# Nanobody design against UPF0145 protein MJ1170

Target, MJ1170 from Methanocaldococcus: MILMITSTTDNLEGFKIVKYLGVVIGYGDDPDDALEDLIDVAEDMGANAVIGIRISNELTTEIISDENYAVPELTYYAYGTAVIVEKID

Starting nanobody, numbered sequentially along the chain: EVQLVESGGGLVQTGGSLRLSCTASGSMSIFVKMGWYRQVPGTQYELVAGIKSDGATKYEDSVKGRFTISRDNAKNTLYLQMNSLKPEDTGMYYCAGKEPGVPRKSWGQGTQVTVSS

All structures and binding outcomes here are computed, not measured.

## 1. Val102→Met, Pro103→Lys, Lys105→Arg

In the binder's CDR3, Val102 grazes target Tyr27 and Asp37, Pro103 rests on Tyr27, and Lys105 forms salt bridges with Asp29 and Glu62. With these swaps, the complex is predicted to strengthen, and the mutant becomes the baseline.

Lys103 keeps target Tyr27 and adds Thr60 and a salt bridge to Glu58. Arg105 adds Glu73 and a backbone hydrogen bond to Glu62. Met102 remains peripheral, and binder Lys33 loses target Glu36. Better charge pairing probably helps, though no swap is isolated.

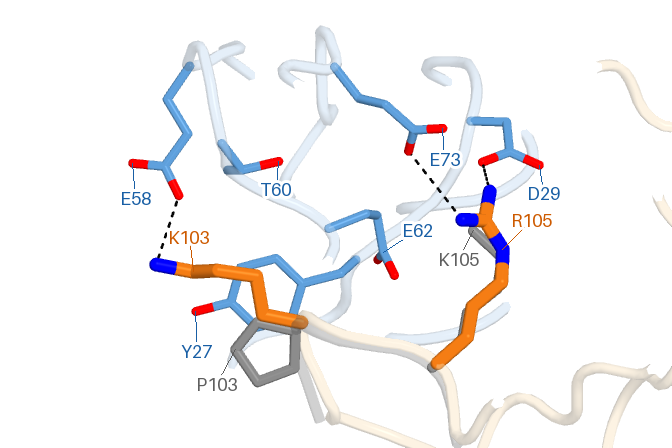
Lys105→Arg and Pro103→Lys near target Tyr27, Asp29, Glu58, Glu62 and Glu73, with old side chains gray, new ones orange and target residues blue. Throughout, dashed lines are the polar contacts of just the one model drawn; a bond that most other predictions lack is treated as absent in the text.

## 2. Val32→Gly, Arg105→Tyr

Binder Val32, in CDR1, skims target Asp40, while Arg105 pairs with Asp29, Glu62 and Glu73. Predicted binding drops, so the baseline stays.

Tyr105 hydrogen-bonds to target Asp29 and lies against Leu74, and the binder shifts. Losing the charge at 105 is the likelier cause, since Gly32 changes little.

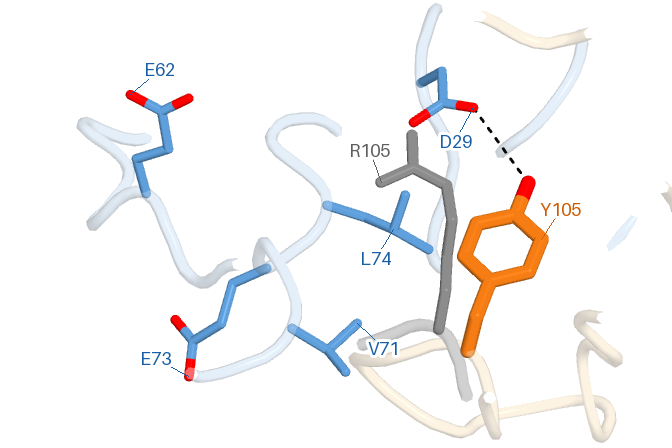
Arg105→Tyr with target Asp29, Glu62, Glu73 and Leu74.

## 3. Lys33→Pro, Gly101→Ala, Arg105→Tyr

Binder Lys33 pairs with target Asp29 and Asp33, the Gly101 backbone bonds to Asp37, and Arg105 holds its acidic cluster. This mutant is predicted to fall far short of the baseline.

No reliable pose emerges. Removing positive charges while crowding position 101 may all contribute.

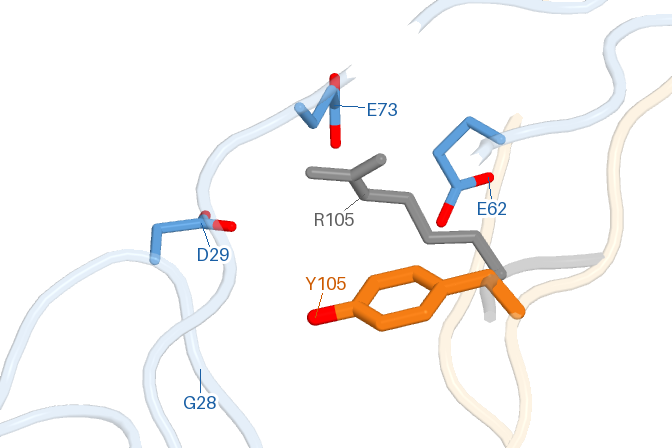
Arg105→Tyr laid onto the earlier pose, beside target Asp29, Glu62 and Glu73.

## 4. Lys33→Tyr, Lys52→Tyr

Binder Lys33 bridges to target Asp29 and Asp33, and Lys52 in CDR2 to Glu36. Owing to these swaps, the modelled complex weakens sharply.

The binder cannot be placed with confidence. Neutral tyrosines presumably cannot replace lysines facing this acidic helix.

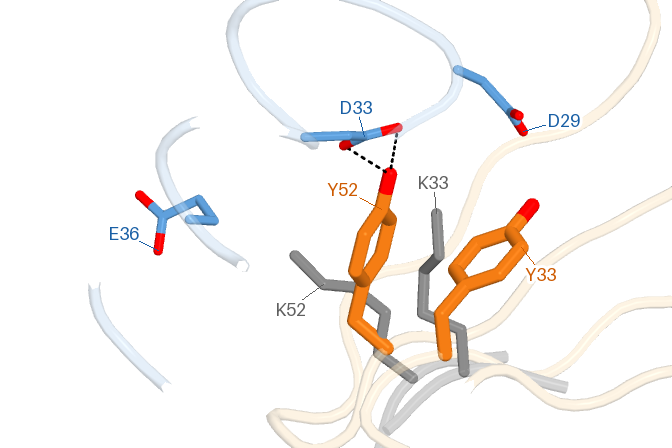
Lys52→Tyr and Lys33→Tyr with target Asp29, Asp33 and Glu36.

## 5. Gly101→Pro, Arg104→His, Arg105→Lys

Binder Gly101 bonds to target Asp37, Arg104 to the Thr61 backbone, and Arg105 to Asp29, Glu62 and Glu73. Expected binding falls steeply.

The pose is uncertain. Proline lacks a backbone NH to offer Asp37, making it a plausible but unproven culprit.

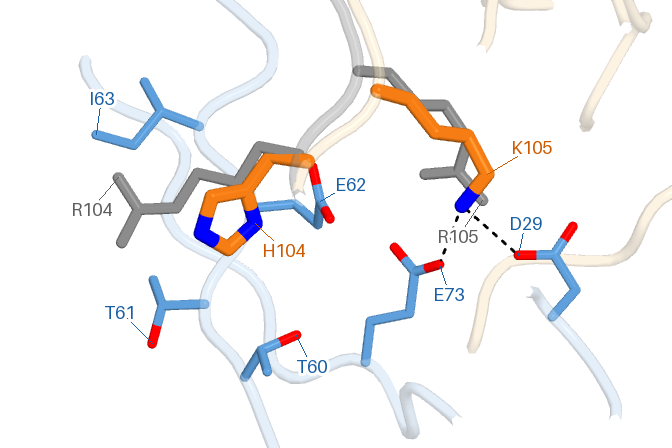
Arg105→Lys and Arg104→His near target Asp29, Thr61, Glu62 and Glu73.

## 6. Arg105→Tyr

Binder Arg105, salt-bridged to target Asp29, Glu62 and Glu73, changes alone. The mutant is predicted to underperform the baseline.

Tyr105 again meets target Asp29 and Leu74. The pose shifts, pulling framework Tyr45 and Tyr94 off target Ile64. A hydrogen bond and some packing apparently cannot repay the lost salt bridges, which could also account for mutant 2.

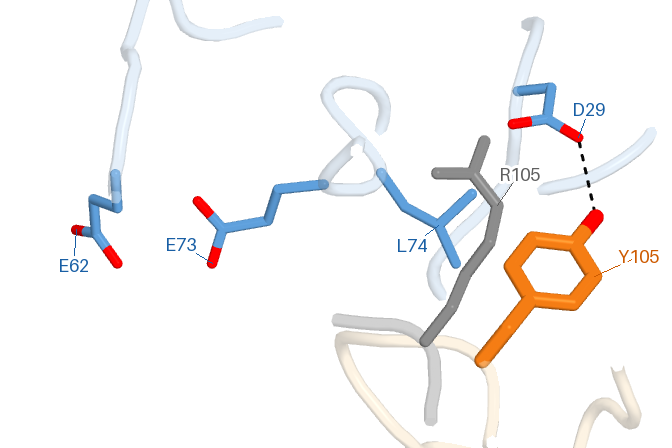
Arg105→Tyr among target Asp29, Glu62, Glu73 and Leu74.

## 7. Val32→Ile, Lys98→Phe, Arg105→Lys

Binder Val32 brushes target Asp40, Lys98 in CDR3 lies on Tyr27 and pairs with Asp37, and Arg105 binds its usual acids. With these swaps, the complex is predicted to weaken greatly.

Ile32 contacts target Asp37, Phe98 covers Tyr27, Gly28 and Asp37, and Lys105 keeps Asp29 and Glu73 but loses Glu62. Surrounding Asp37 with hydrophobic groups while removing its charged partner is probably costly.

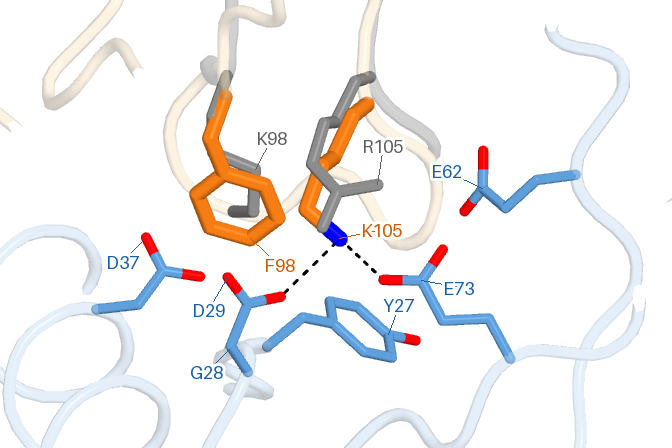
Arg105→Lys and Lys98→Phe with target Tyr27, Asp29, Asp37, Glu62 and Glu73.

## 8. Pro100→Ala, Gly101→Ser, Arg105→Tyr

Binder Pro100 lightly touches target Asp37, Asp40 and Val41, Gly101 bonds to Asp37, and Arg105 pairs with Asp29, Glu62 and Glu73. Computed binding drops sharply.

No dependable pose results. Tyr105 alone is less damaging, so the changes at 100 and 101 likely add to the loss.

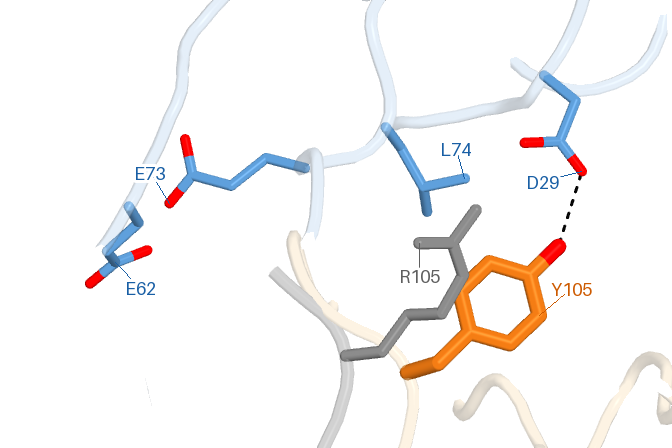
Arg105→Tyr beside target Asp29, Glu62, Glu73 and Leu74.

## 9. Gly101→His

Binder Gly101 hydrogen-bonds through its backbone to target Asp37. Against the baseline, the mutant is predicted to do far worse.

His101 keeps that bond and adds packing on target Val41, so the contacts do not explain the loss. The loop may need glycine's small size or backbone freedom.

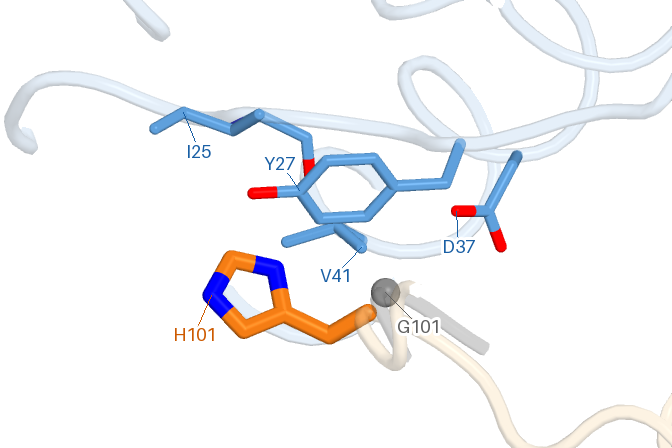
Gly101→His near target Tyr27, Asp37 and Val41.

## 10. Arg104→His

Binder Arg104 hydrogen-bonds to the backbone of target Thr61. Owing to this swap, the modelled complex strengthens, and His104 joins the baseline.

Histidine keeps the Thr61 bond and also hydrogen-bonds to and packs against Glu62. Arginine had no salt bridge here to lose, and a compact polar ring seems to fit this strand better. Mutant 5 therefore probably suffers from its other swaps.

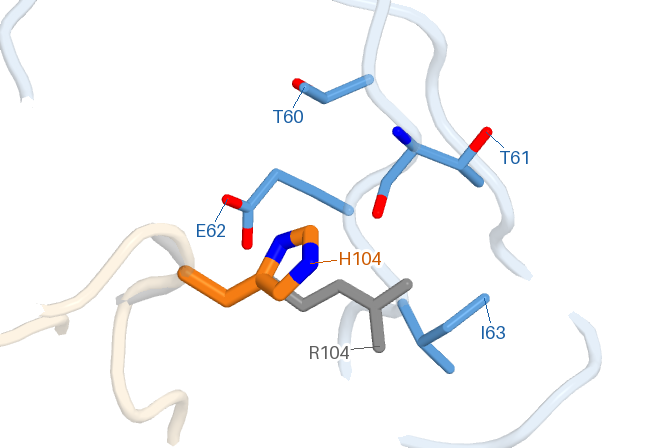
Arg104→His with target Thr61 and Glu62.

## 11. Lys98→Tyr, Gly101→Ala, Arg105→Pro

Binder Lys98 engages target Tyr27 and Asp37, Gly101 bonds to Asp37, and Arg105 pairs with Asp29, Glu62 and Glu73. Predicted binding falls a long way.

The mutant finds no convincing pose. It gives up both charges and the glycine, and their effects cannot be separated.

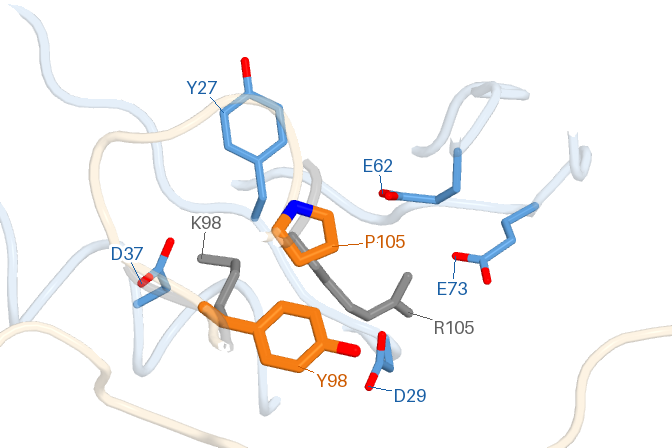
Arg105→Pro and Lys98→Tyr laid onto the earlier pose, near target Tyr27, Asp29, Asp37, Glu62 and Glu73.

## 12. Pro100→Ala

Binder Pro100 only grazes target Asp37 and Val41. The mutant is predicted to roughly match the baseline, which keeps proline.

Ala100 makes similarly faint contact, now including target Asp40. The ring appears dispensable, pointing to Ser101 as the extra burden in mutant 8.

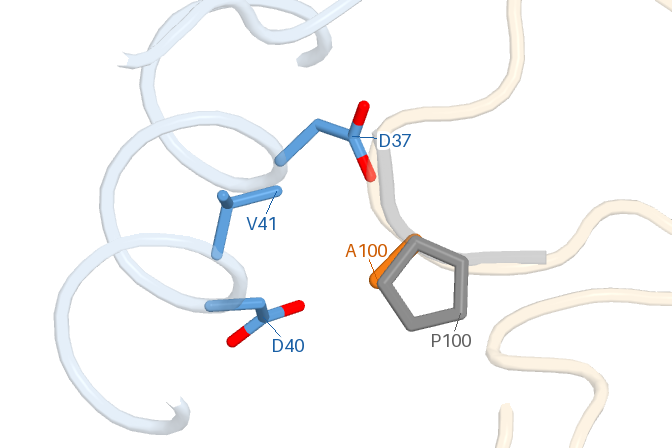
Pro100→Ala beside target Asp37, Asp40 and Val41.

## 13. Gly101→Ile, Met102→Val

Binder Gly101 bonds to target Asp37, and Met102 skims Tyr27 and Asp37. With these swaps, the computed complex weakens severely.

Its pose is unresolved. Val102 was present in the starting design, so suspicion falls on Ile101, in keeping with every other replacement of this glycine.

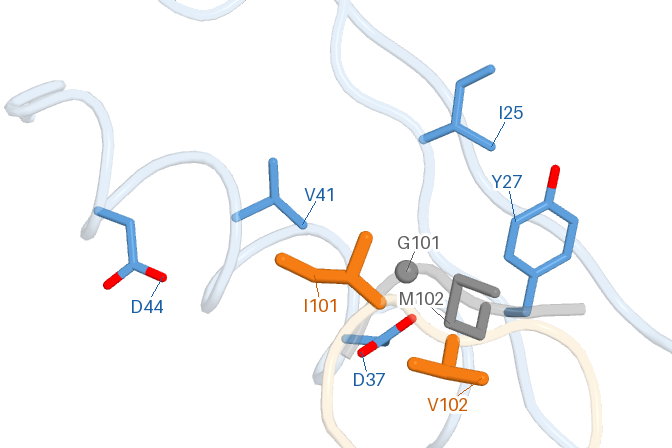
Gly101→Ile and Met102→Val near target Tyr27, Asp37 and Val41.

## 14. Arg105→Ser

Binder Arg105 forms salt bridges with target Asp29, Glu62 and Glu73. Given this swap, expected binding drops steeply.

Ser105 scarcely reaches target Glu62, and binder Lys103 loses Thr60. Serine lacks both charge and reach, whereas tyrosine at least extends to Asp29, which may explain its milder penalty.

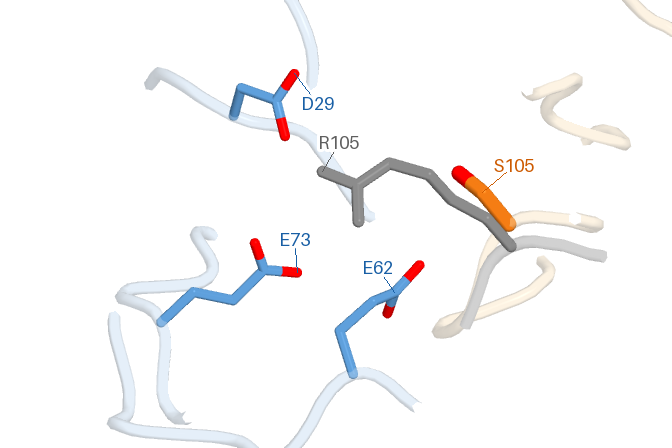
Arg105→Ser with target Asp29, Glu62 and Glu73.

## 15. Val32→Lys, Lys52→His, Lys58→Arg

Binder Val32 brushes target Asp40, Lys52 pairs with Glu36, and Lys58 in CDR2 skims Asp29. The mutant is predicted to underperform the baseline.

Lys32 bridges to target Asp44 and Arg58 to Asp30, while His52 packs on Glu36 and hydrogen-bonds to Asp40. However, the salt bridges from binder 52 to Glu36 and from binder Lys33 to Asp29 disappear, as does the His104 bond to Thr61. These losses may outweigh the new pairs.

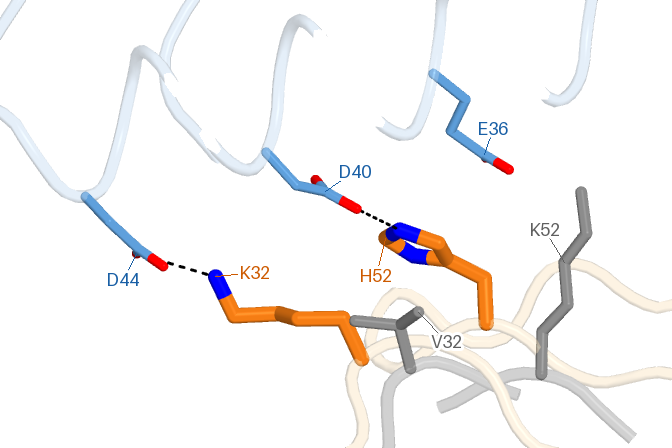
Lys52→His and Val32→Lys near target Glu36, Asp40 and Asp44.

## 16. Val32→Arg, Glu99→Arg

Binder Val32 makes slight contact with target Asp40, as does Glu99 in CDR3 with Asp37. Owing to these swaps, the complex is predicted to strengthen, and both enter the baseline.

Arg32 forms salt bridges with target Asp33, Glu36, Asp37 and Asp40, and binder Pro100 settles on Asp40. Arg99 remains marginal, though reversing its charge could relieve repulsion. The contacts point to Arg32, but neither swap is tested alone.

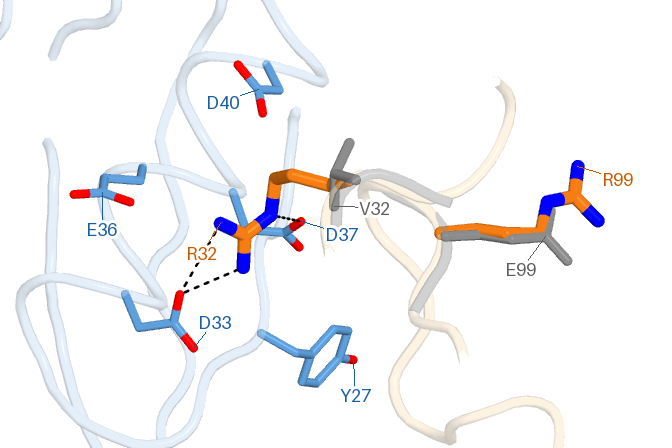
Val32→Arg and Glu99→Arg with target Asp33, Glu36, Asp37 and Asp40.

## What this target wants

Mutant 16 is the best overall, combining the swaps of mutants 1, 10 and 16. It has a confidently modelled interface and is predicted to bind far better than the start.

Final sequence: EVQLVESGGGLVQTGGSLRLSCTASGSMSIFRKMGWYRQVPGTQYELVAGIKSDGATKYEDSVKGRFTISRDNAKNTLYLQMNSLKPEDTGMYYCAGKRPGMKHRSWGQGTQVTVSS

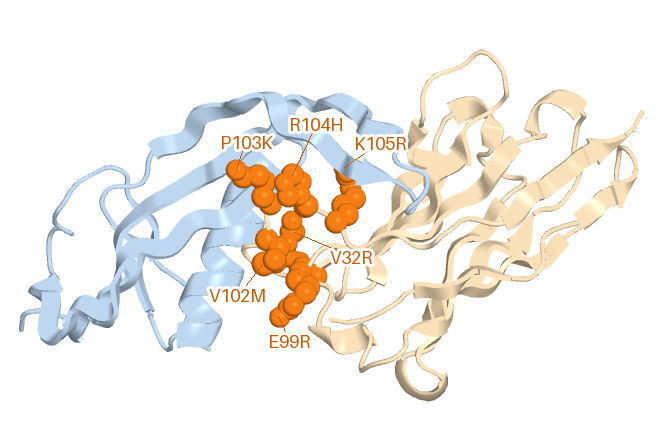
The whole final complex, with the target pale blue, the binder pale orange and side chains that differ from the start as orange spheres.

The predictions favor long, positive side chains aimed at the target's acids. Binder Arg32, Lys33, Lys52 and Lys98 cover the helix from Asp33 to Asp40, Lys103 meets Glu58, and Arg105 gathers Asp29, Glu62 and Glu73. Position 104 prefers histidine to arginine beside target Thr61 and Glu62, while 100 accepts proline or alanine. Framework Tyr45, Tyr94 and Trp107, never varied, provide aromatic packing on target Ile64.

The predictions argue against any replacement of Gly101, neutral residues at 105 and, on evidence from combined swaps only, giving up the lysines at 33, 52 and 98. Extra packing or new salt bridges offer no assured gain when they come at the expense of established charge pairs.